# Mutational analysis of a nanobody designed against a Passiflora Clp protease subunit

The target is the ATP-dependent Clp protease proteolytic subunit from Passiflora.

Target sequence: MPLGVPKVPFHLPGDDDENWVDLYNRLYKKRMLFLTQEVNSEVANQLASLFIYLNMEESTKDFDLFINSPGGWILPGMTIYNSMTLVDSNVRTICTGLAASMASFILAAGASSKRLAFPHARVMMHQPHGRFSDVVDDDKDDKKDDKKDNKKDDDNHNKDDSARELFVEMEELTAIQENIVKIYAAKTGQPRETILADLERDSFMSATEAQAHGIVDFIGRWES

Starting nanobody, numbered sequentially along the chain: EVQLVESGGGVVQPGGSLRLSCAASGFTLSNYIMYWYRQAAGIERELIASILPNGAIHYVKSVKGRFTISRDNSENTMYLQMNSLRAEDTGLYYCAKAIASGYITISEFRNPVDYWGQGTLVTVSS

Predicted structure:
Amino acid sequence: MPLGVPKVPFHLPGDDDENWVDLYNRLYKKRMLFLTQEVNSEVANQLASLFIYLNMEESTKDFDLFINSPGGWILPGMTIYNSMTLVDSNVRTICTGLAASMASFILAAGASSKRLAFPHARVMMHQPHGRFSDVVDDDKDDKKDDKKDNKKDDDNHNKDDSARELFVEMEELTAIQENIVKIYAAKTGQPRETILADLERDSFMSATEAQAHGIVDFIGRWES
Amino acid sequence: EVQLVESGGGVVQPGGSLRLSCAASGFTLSNYIMYWYRQAAGIERELIASILPNGAIHYVKSVKGRFTISRDNSENTMYLQMNSLRAEDTGLYYCAKAIASGYITISEFRNPVDYWGQGTLVTVSS
Repeated sequence: MPLGVPKVPFHLPGDDDENWVDLYNRLYKKRMLFLTQEVNSEVANQLASLFIYLNMEESTKDFDLFINSPGGWILPGMTIYNSMTLVDSNVRTICTGLAASMASFILAAGASSKRLAFPHARVMMHQPHGRFSDVVDDDKDDKKDDKKDNKKDDDNHNKDDSARELFVEMEELTAIQENIVKIYAAKTGQPRETILADLERDSFMSATEAQAHGIVDFIGRWES
Repeated sequence: EVQLVESGGGVVQPGGSLRLSCAASGFTLSNYIMYWYRQAAGIERELIASILPNGAIHYVKSVKGRFTISRDNSENTMYLQMNSLRAEDTGLYYCAKAIASGYITISEFRNPVDYWGQGTLVTVSS
């Protein structure tokens, strides 16, 4: 049975009473943020809003971004990336379990020397996927010769507009994917050709392999 | 036995250049993340540049395009070439070594410097 959001005790200075507050509210106050689900517009907007708000309150203290995510959509992932790079503070990225696809990109995008993977974490570089509009769905257009007989010239406008919109979307996605390759190369120190091969191969890396590859800087250990 | 010795600081006019050196002994410099920090009077030390074992480099916005970090692994020495110097670049410049080459606790991750050099003074005055 799933639990609701836990509450934790908190004492205000000079207050004898315990106050019980939302766990995440306390963690956000400590600049501890979480990407612990599939990357979608909702989580991306929440994280971007938290980055912006907390940076406005204090611009000199680091963030921690904890990552356990299979990845998700390219545009929401870029929203998280953009917010990480636009704030004045450094963002430490910490992989606690899985960082795949866009989550691997966000992990690597942490401030240099401030990226960490837990010892049993897994990292997978994978070509991020964009979503194409269904506007160009040709499922009903199996007999375009029939369309010639109808010669609904205005209907041909819709097909031309749909093809133009798909072409514009593909150009934008290609540009974003090229930027992702450039950012990976800069963040890892790997050549562009190596990054391209990594994105195509779809292999899991251990924390040690991710460190050697330049995705993270450190592997976590417990205190002795 | 680990030592970091900075040199190359001095007095320079705005727009001028300096090259700092950090000679390392007691460890192999290229196996660790290495840092340059600076400290203006009354302010905490500020990270300005880092170089990772794999050669990846990071600069803070205030020095990007003006400063260049590099290393010479055969001499076990790191460098900071500082161009287009400004008055606000005045301060003590430290090289620093990361605590670990690989494994680190969360506490260390938040404060990752193991050893500091003594610092070399850079004064930019008009």

All structures and binding outcomes described here are computational predictions, and none comes from an assay.

## 1. N54Q and A56Y

In the binder's CDR2 loop, Asn54 grazes target Thr188 and Gly214, while Ala56 has no stable contact. Relative to the starting design, the mutations seem to leave predicted complex formation unaffected. Neither new side chain engages the target steadily, which may explain the indifference, and the starting design remains the parent sequence.

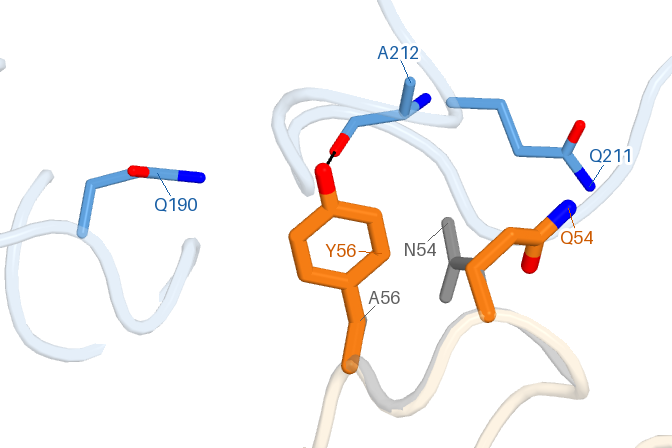
N54Q and A56Y near target Gln190, Gln211 and Ala212, with the old binder overlaid on the new pose (old side chains gray, new ones orange, target residues blue). Here and below, any dashes link polar atoms that lie close in one sampled model; the text counts only contacts that most of the models share.

## 2. A98V and P112N

Binder Ala98 and Pro112, both in CDR3, make no lasting contact with the target. When they are mutated together, predicted binding improves. Val98 now brushes target Phe218, and Asn112 brushes target Ser113 and Phe218. Elsewhere, binder Tyr35 gains a hydrogen bond to target Ser113, while binder Leu52 and Ile104 settle against target Ser112 and Leu116, respectively. The pair may help indirectly by reseating the loops. This variant becomes the parent sequence.

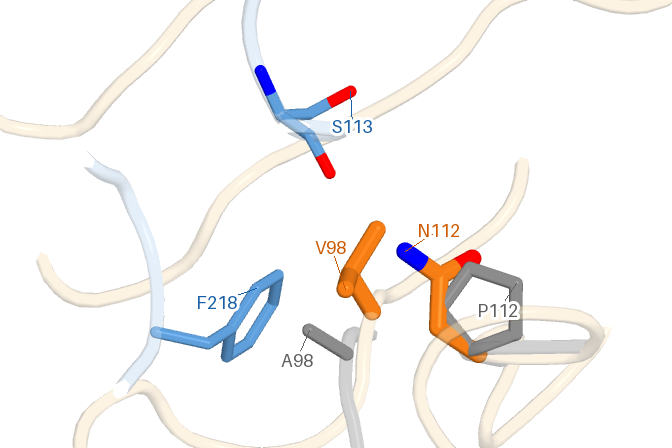
A98V and P112N beside target Ser113 and Phe218.

## 3. I99F and N112S

In CDR3, Ile99 lightly contacts target Phe218, and Asn112 lightly contacts target Ser113 and Phe218. The variant's modelled grip is looser than before. Phe99 adds no packing, Ser112 disengages, and binder Asn54 loses a hydrogen bond to the target's Thr188 backbone. Binder Ile104 also leaves target Leu116. Either mutation could have shifted the loops, and neither is kept.

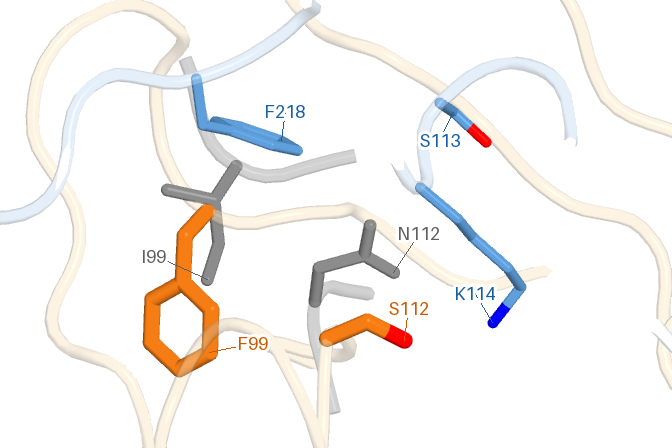
I99F and N112S near target Ser113, Lys114 and Phe218.

## 4. T105D

Thr105 of CDR3 rests against target Arg221 and Glu223. Relative to the parent sequence, T105D appears to make little difference to computed complex formation. Asp105 only skims those residues, and the salt bridge from binder Glu108 to target Arg221 disappears. Binder Ile106 may compensate by meeting target Gly220 and forming a backbone hydrogen bond with Arg221. The mutation is not retained.

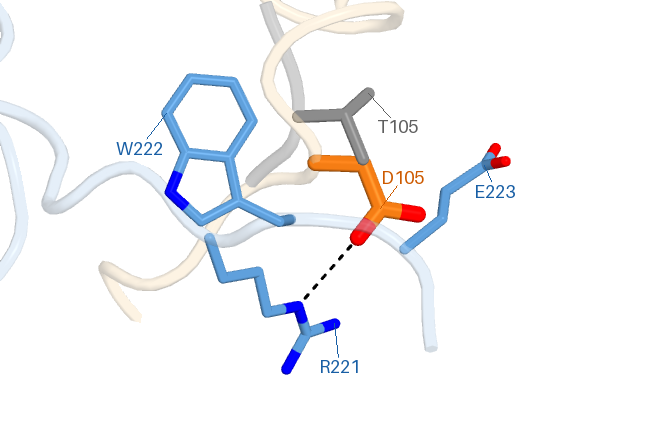
T105D alongside target Arg221, Trp222 and Glu223.

## 5. F109L

Phe109 of CDR3 nestles among target Arg92, Ile94, Lys114, Arg115, Leu116 and Phe218. With leucine in its place, predicted binding holds. Leu109 reaches all of these except Arg115, suggesting that hydrophobic bulk matters more here than aromaticity. The parent sequence keeps phenylalanine.

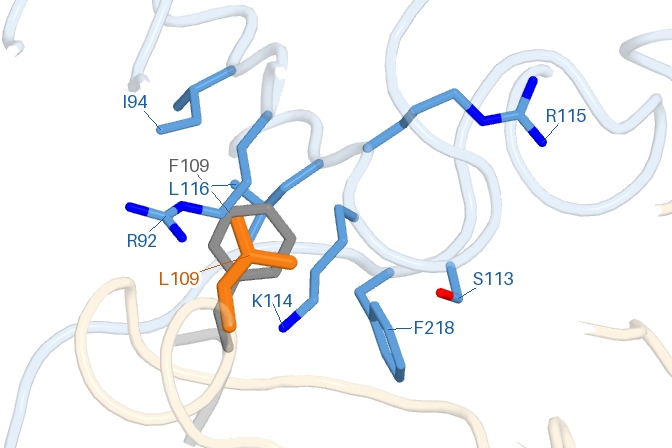
F109L among target Arg92, Ile94, Lys114, Arg115, Leu116 and Phe218.

## 6. I33V and Y103H

Ile33 in CDR1 lies against target Ser113 and Phe218, and Tyr103 in CDR3 against target Ile219 and Arg221. The variant is expected to hold the target more loosely. His103 preserves those neighbours, but the shorter Val33 no longer reaches Phe218, and CDR2 loses contacts with target Ser112 and Thr188. Reduced bulk at either site could be responsible, and both mutations are dropped.

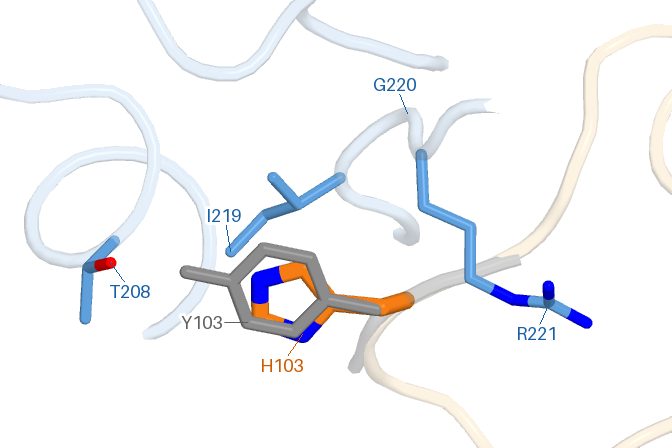
Y103H with target Thr208, Ile219, Gly220 and Arg221.

## 7. F109L and R110F

Binder Phe109 occupies the patch around target Ile94, Leu116 and Phe218, while its neighbour Arg110 forms a salt bridge with target Asp64, close to the like charge of target Arg92. The mutations seem to disfavor modelled complex formation. Phe110 leans on Arg92 but cannot pair with Asp64, and Leu109 retains only target Leu116. Because F109L alone is tolerated, losing the polar side chain at 110 is the likelier cause. The parent sequence stands.

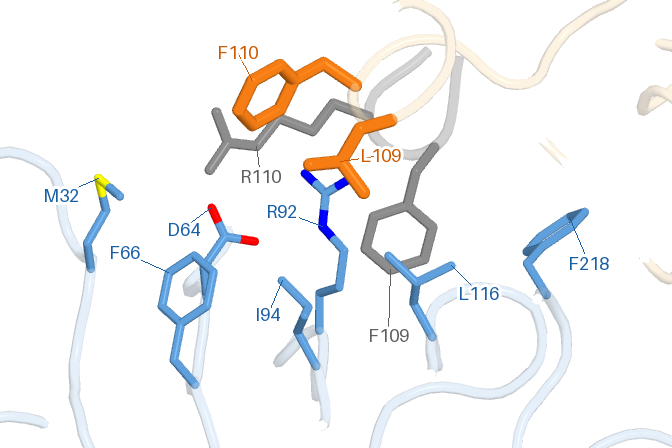
F109L and R110F near target Asp64, Arg92, Ile94, Leu116 and Phe218.

## 8. I104E and F109Q

Ile104 of CDR3 contacts target Leu116 and Phe218, as does binder Phe109, and its backbone pairs with target Ile219 and Arg221. On mutation of both, predicted binding worsens sharply, and the variant is discarded. No reliable bound arrangement emerges, but placing a charge and an amide against hydrophobic side chains is plausibly costly.

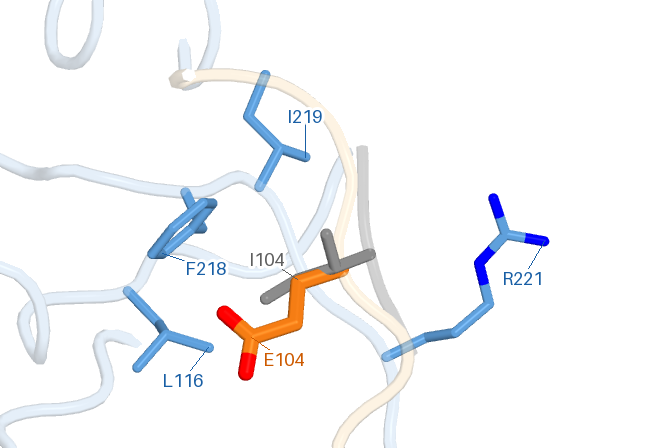
I104E with target Leu116, Phe218, Ile219 and Arg221.

## 9. E108W

Glu108 of CDR3 forms a salt bridge with target Arg221. The variant's computed grip is far looser than before, and the binder cannot be placed with confidence. Since variant 4 loses the same bridge without penalty, the bulky indole may be more disruptive than the missing charge. Glu108 stays.

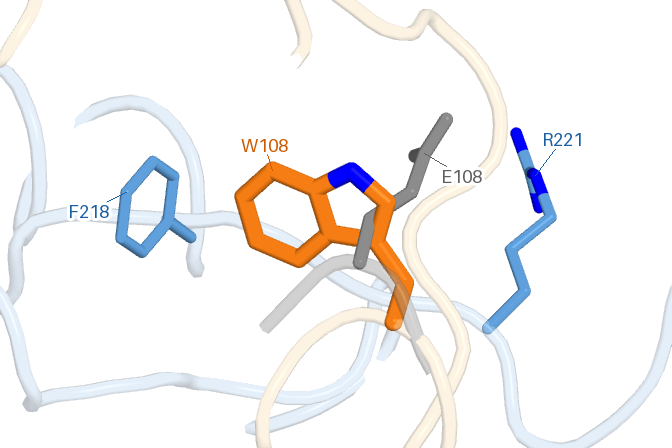
E108W beside target Phe218 and Arg221.

## 10. N112Y

Binder Asn112 makes only glancing contact with target Ser113 and Phe218. Relative to the parent sequence, N112Y is predicted to disfavor complex formation strongly and is rejected. There is no trustworthy structure to interpret, although a large ring may simply not fit where CDR3 approaches the target.

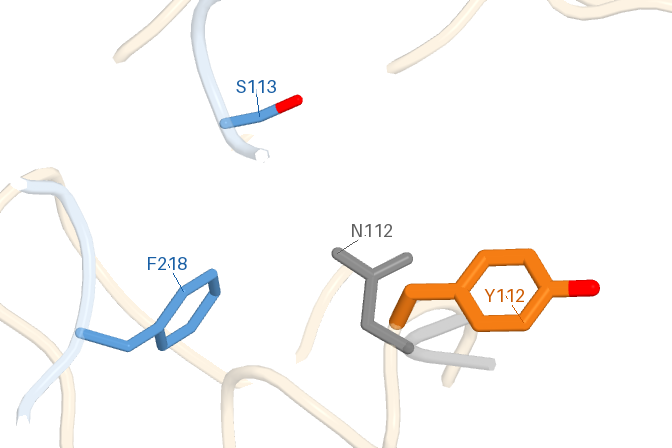
N112Y overlaid on the parent's pose, near target Ser113 and Phe218.

## 11. H58V and V98L

His58 in CDR2 sits against target Ala111 and Ser112, and Val98 in CDR3 just reaches target Phe218. With both replaced, computed binding deteriorates greatly, leaving the pose uncertain. Loss of the histidine's contacts or crowding by leucine could explain this. Neither mutation is carried forward.

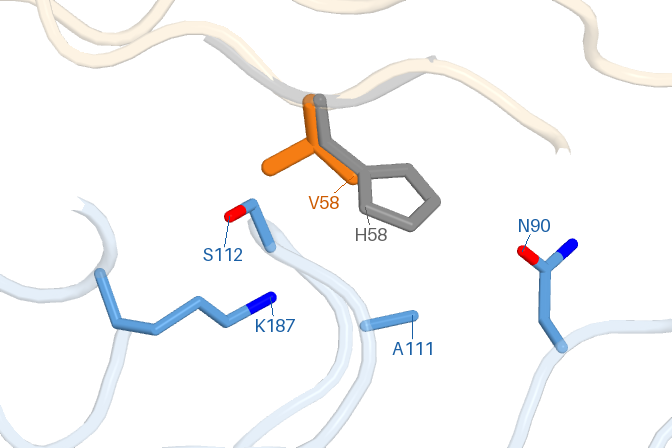
H58V overlaid on the parent's pose, with target Asn90, Ala111, Ser112 and Lys187.

## 12. I104Y and S107F

Within CDR3, Ile104 covers target Leu116 and Phe218, while Ser107 grazes target Glu223. The variant's predicted hold is weaker than the parent's. Tyr104 keeps its backbone bonds but leaves Leu116, and Phe107 finds no steady partner. Despite new contacts from binder Tyr35 and Leu47, binder Gly102 loses its backbone bond to target Ile219, suggesting that the added bulk distorts CDR3. The variant is set aside.

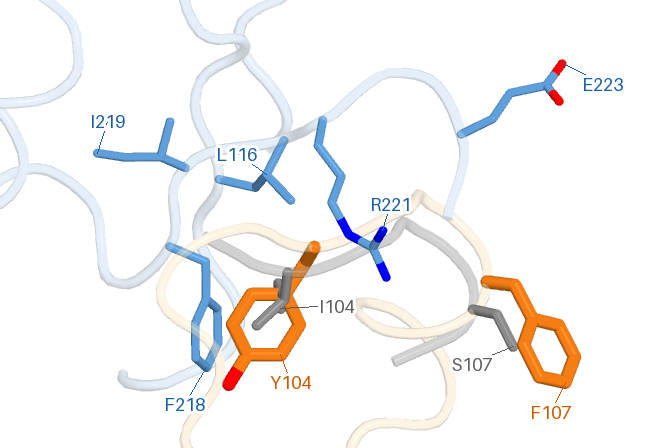
I104Y and S107F near target Leu116, Phe218, Ile219, Arg221 and Glu223.

## 13. G102N

Gly102 of CDR3 shares a backbone hydrogen bond with target Ile219. Relative to the parent sequence, G102N seems to favor predicted complex formation. Asn102 preserves that bond and adds contact with target Gln211, while binder Tyr103 trades packing against target Arg221 for a backbone hydrogen bond. Replacing glycine probably both extends the interface and restrains the loop. This variant becomes the parent sequence.

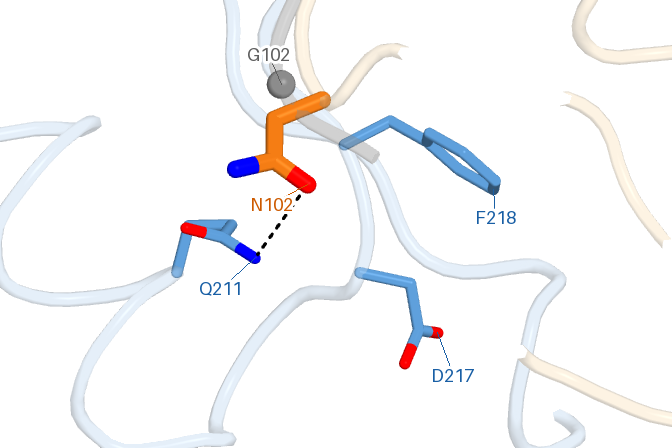
G102N beside target Gln211, Asp217 and Phe218.

## 14. L52I and T105E

Leu52 in CDR2 contacts target Ser112 and Ser113, and Thr105 in CDR3 contacts target Arg221 and Glu223. With these mutations, modelled binding worsens. Ile52 keeps both serines, but Glu105 makes only marginal contact, and binder Ile104 and Ile106 withdraw from target Leu116. New hydrogen bonds elsewhere apparently fail to compensate, and the parent sequence is unchanged.

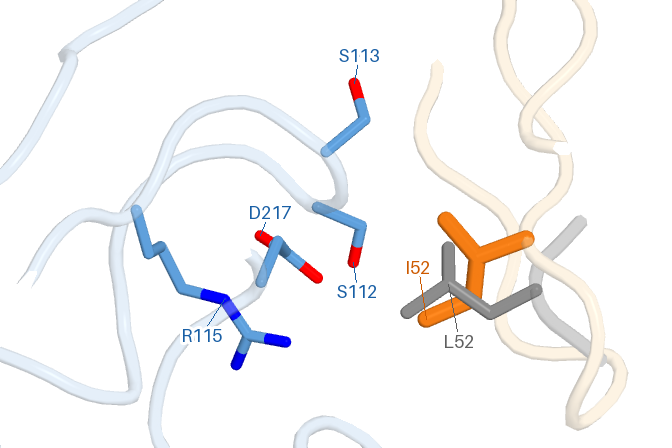
L52I near target Ser112, Ser113, Arg115 and Asp217.

## 15. S50G and Y103A

Ser50 in CDR2 skims target Ser112 and Ser113. Binder Tyr103 lies against target Ile219 and hydrogen-bonds to target Thr208 and Arg221. The variant's expected grip is much looser, and it is discarded. Gly50 disengages, and Ala103 makes backbone bonds but loses the Thr208 bond and Ile219 packing. The tyrosine side chain therefore looks valuable, although flexibility from Gly50 may contribute to the loss.

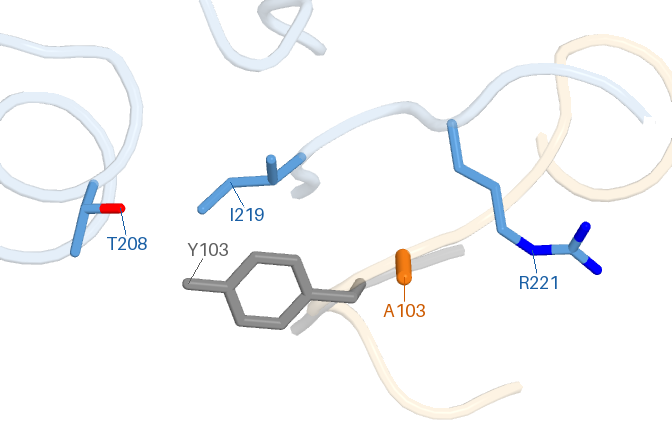
Y103A with target Thr208, Ile219 and Arg221.

## 16. I104V and R110H

Binder Ile104 contacts target Leu116 and Phe218, while binder Arg110 pairs with target Asp64 and presses against target Arg92. Together, the mutations appear to favor computed complex formation. Val104 keeps Phe218 and the backbone pairing, His110 hydrogen-bonds to both Asp64 and Arg92, and framework Lys61 gains contact with target Leu86. Relief of charge repulsion is a plausible reason, though neither mutation is tested alone. Both enter the parent sequence.

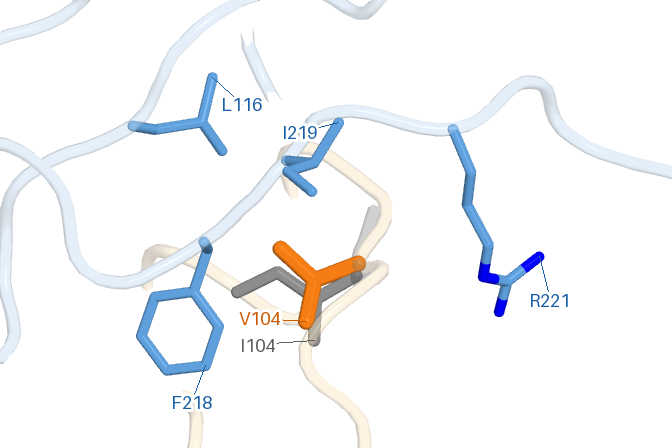
I104V among target Leu116, Phe218, Ile219 and Arg221.

## 17. N102R and H110R

Binder Asn102 contacts target Gln211 and Ile219, and binder His110 bonds to target Asp64 and Arg92. With arginine at both positions, predicted binding is about the same. Arg102 keeps the asparagine's contacts, and Arg110 restores both the salt bridge and the like-charge pairing. Histidine may therefore be dispensable, or the mutations may offset each other. Neither is adopted.

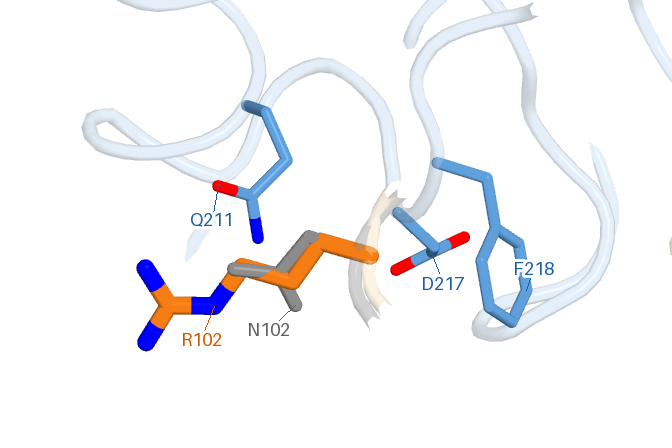
N102R beside target Gln211, Asp217 and Phe218.

## The final design and the target's preferences

Variant 16 is the best overall. It carries A98V, G102N, I104V, R110H and P112N, and is predicted to bind far better than the starting design.

Final sequence: EVQLVESGGGVVQPGGSLRLSCAASGFTLSNYIMYWYRQAAGIERELIASILPNGAIHYVKSVKGRFTISRDNSENTMYLQMNSLRAEDTGLYYCAKVIASNYVTISEFHNNVDYWGQGTLVTVSS

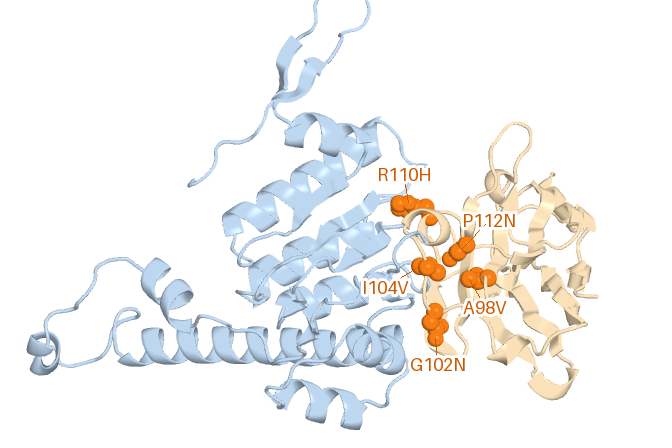
The final complex, with the target pale blue, the binder pale orange and side chains that differ from the start as orange spheres.

The predictions favor a binder whose CDR3 residues 102 to 104 run along target Ile219 to Arg221, secured by backbone hydrogen bonds. Asparagine is preferred to glycine at 102, where it reaches target Gln211. Paired mutations point to tyrosine at 103 and a compact hydrophobic residue at 104, against target Phe218. Binder position 109 suits phenylalanine or leucine, and 110 a polar partner for target Asp64, either histidine or arginine. Binder Ile33, Tyr35, Leu52 and His58 support this core around target Ser112 and Ser113, and Val98 with Asn112 appears to help seat the loops.

The predictions argue most directly against tryptophan at 108 and tyrosine at 112. Less certainly, they also disfavor polar residues at 104 and 109, phenylalanine at 110, and smaller side chains in place of Tyr103.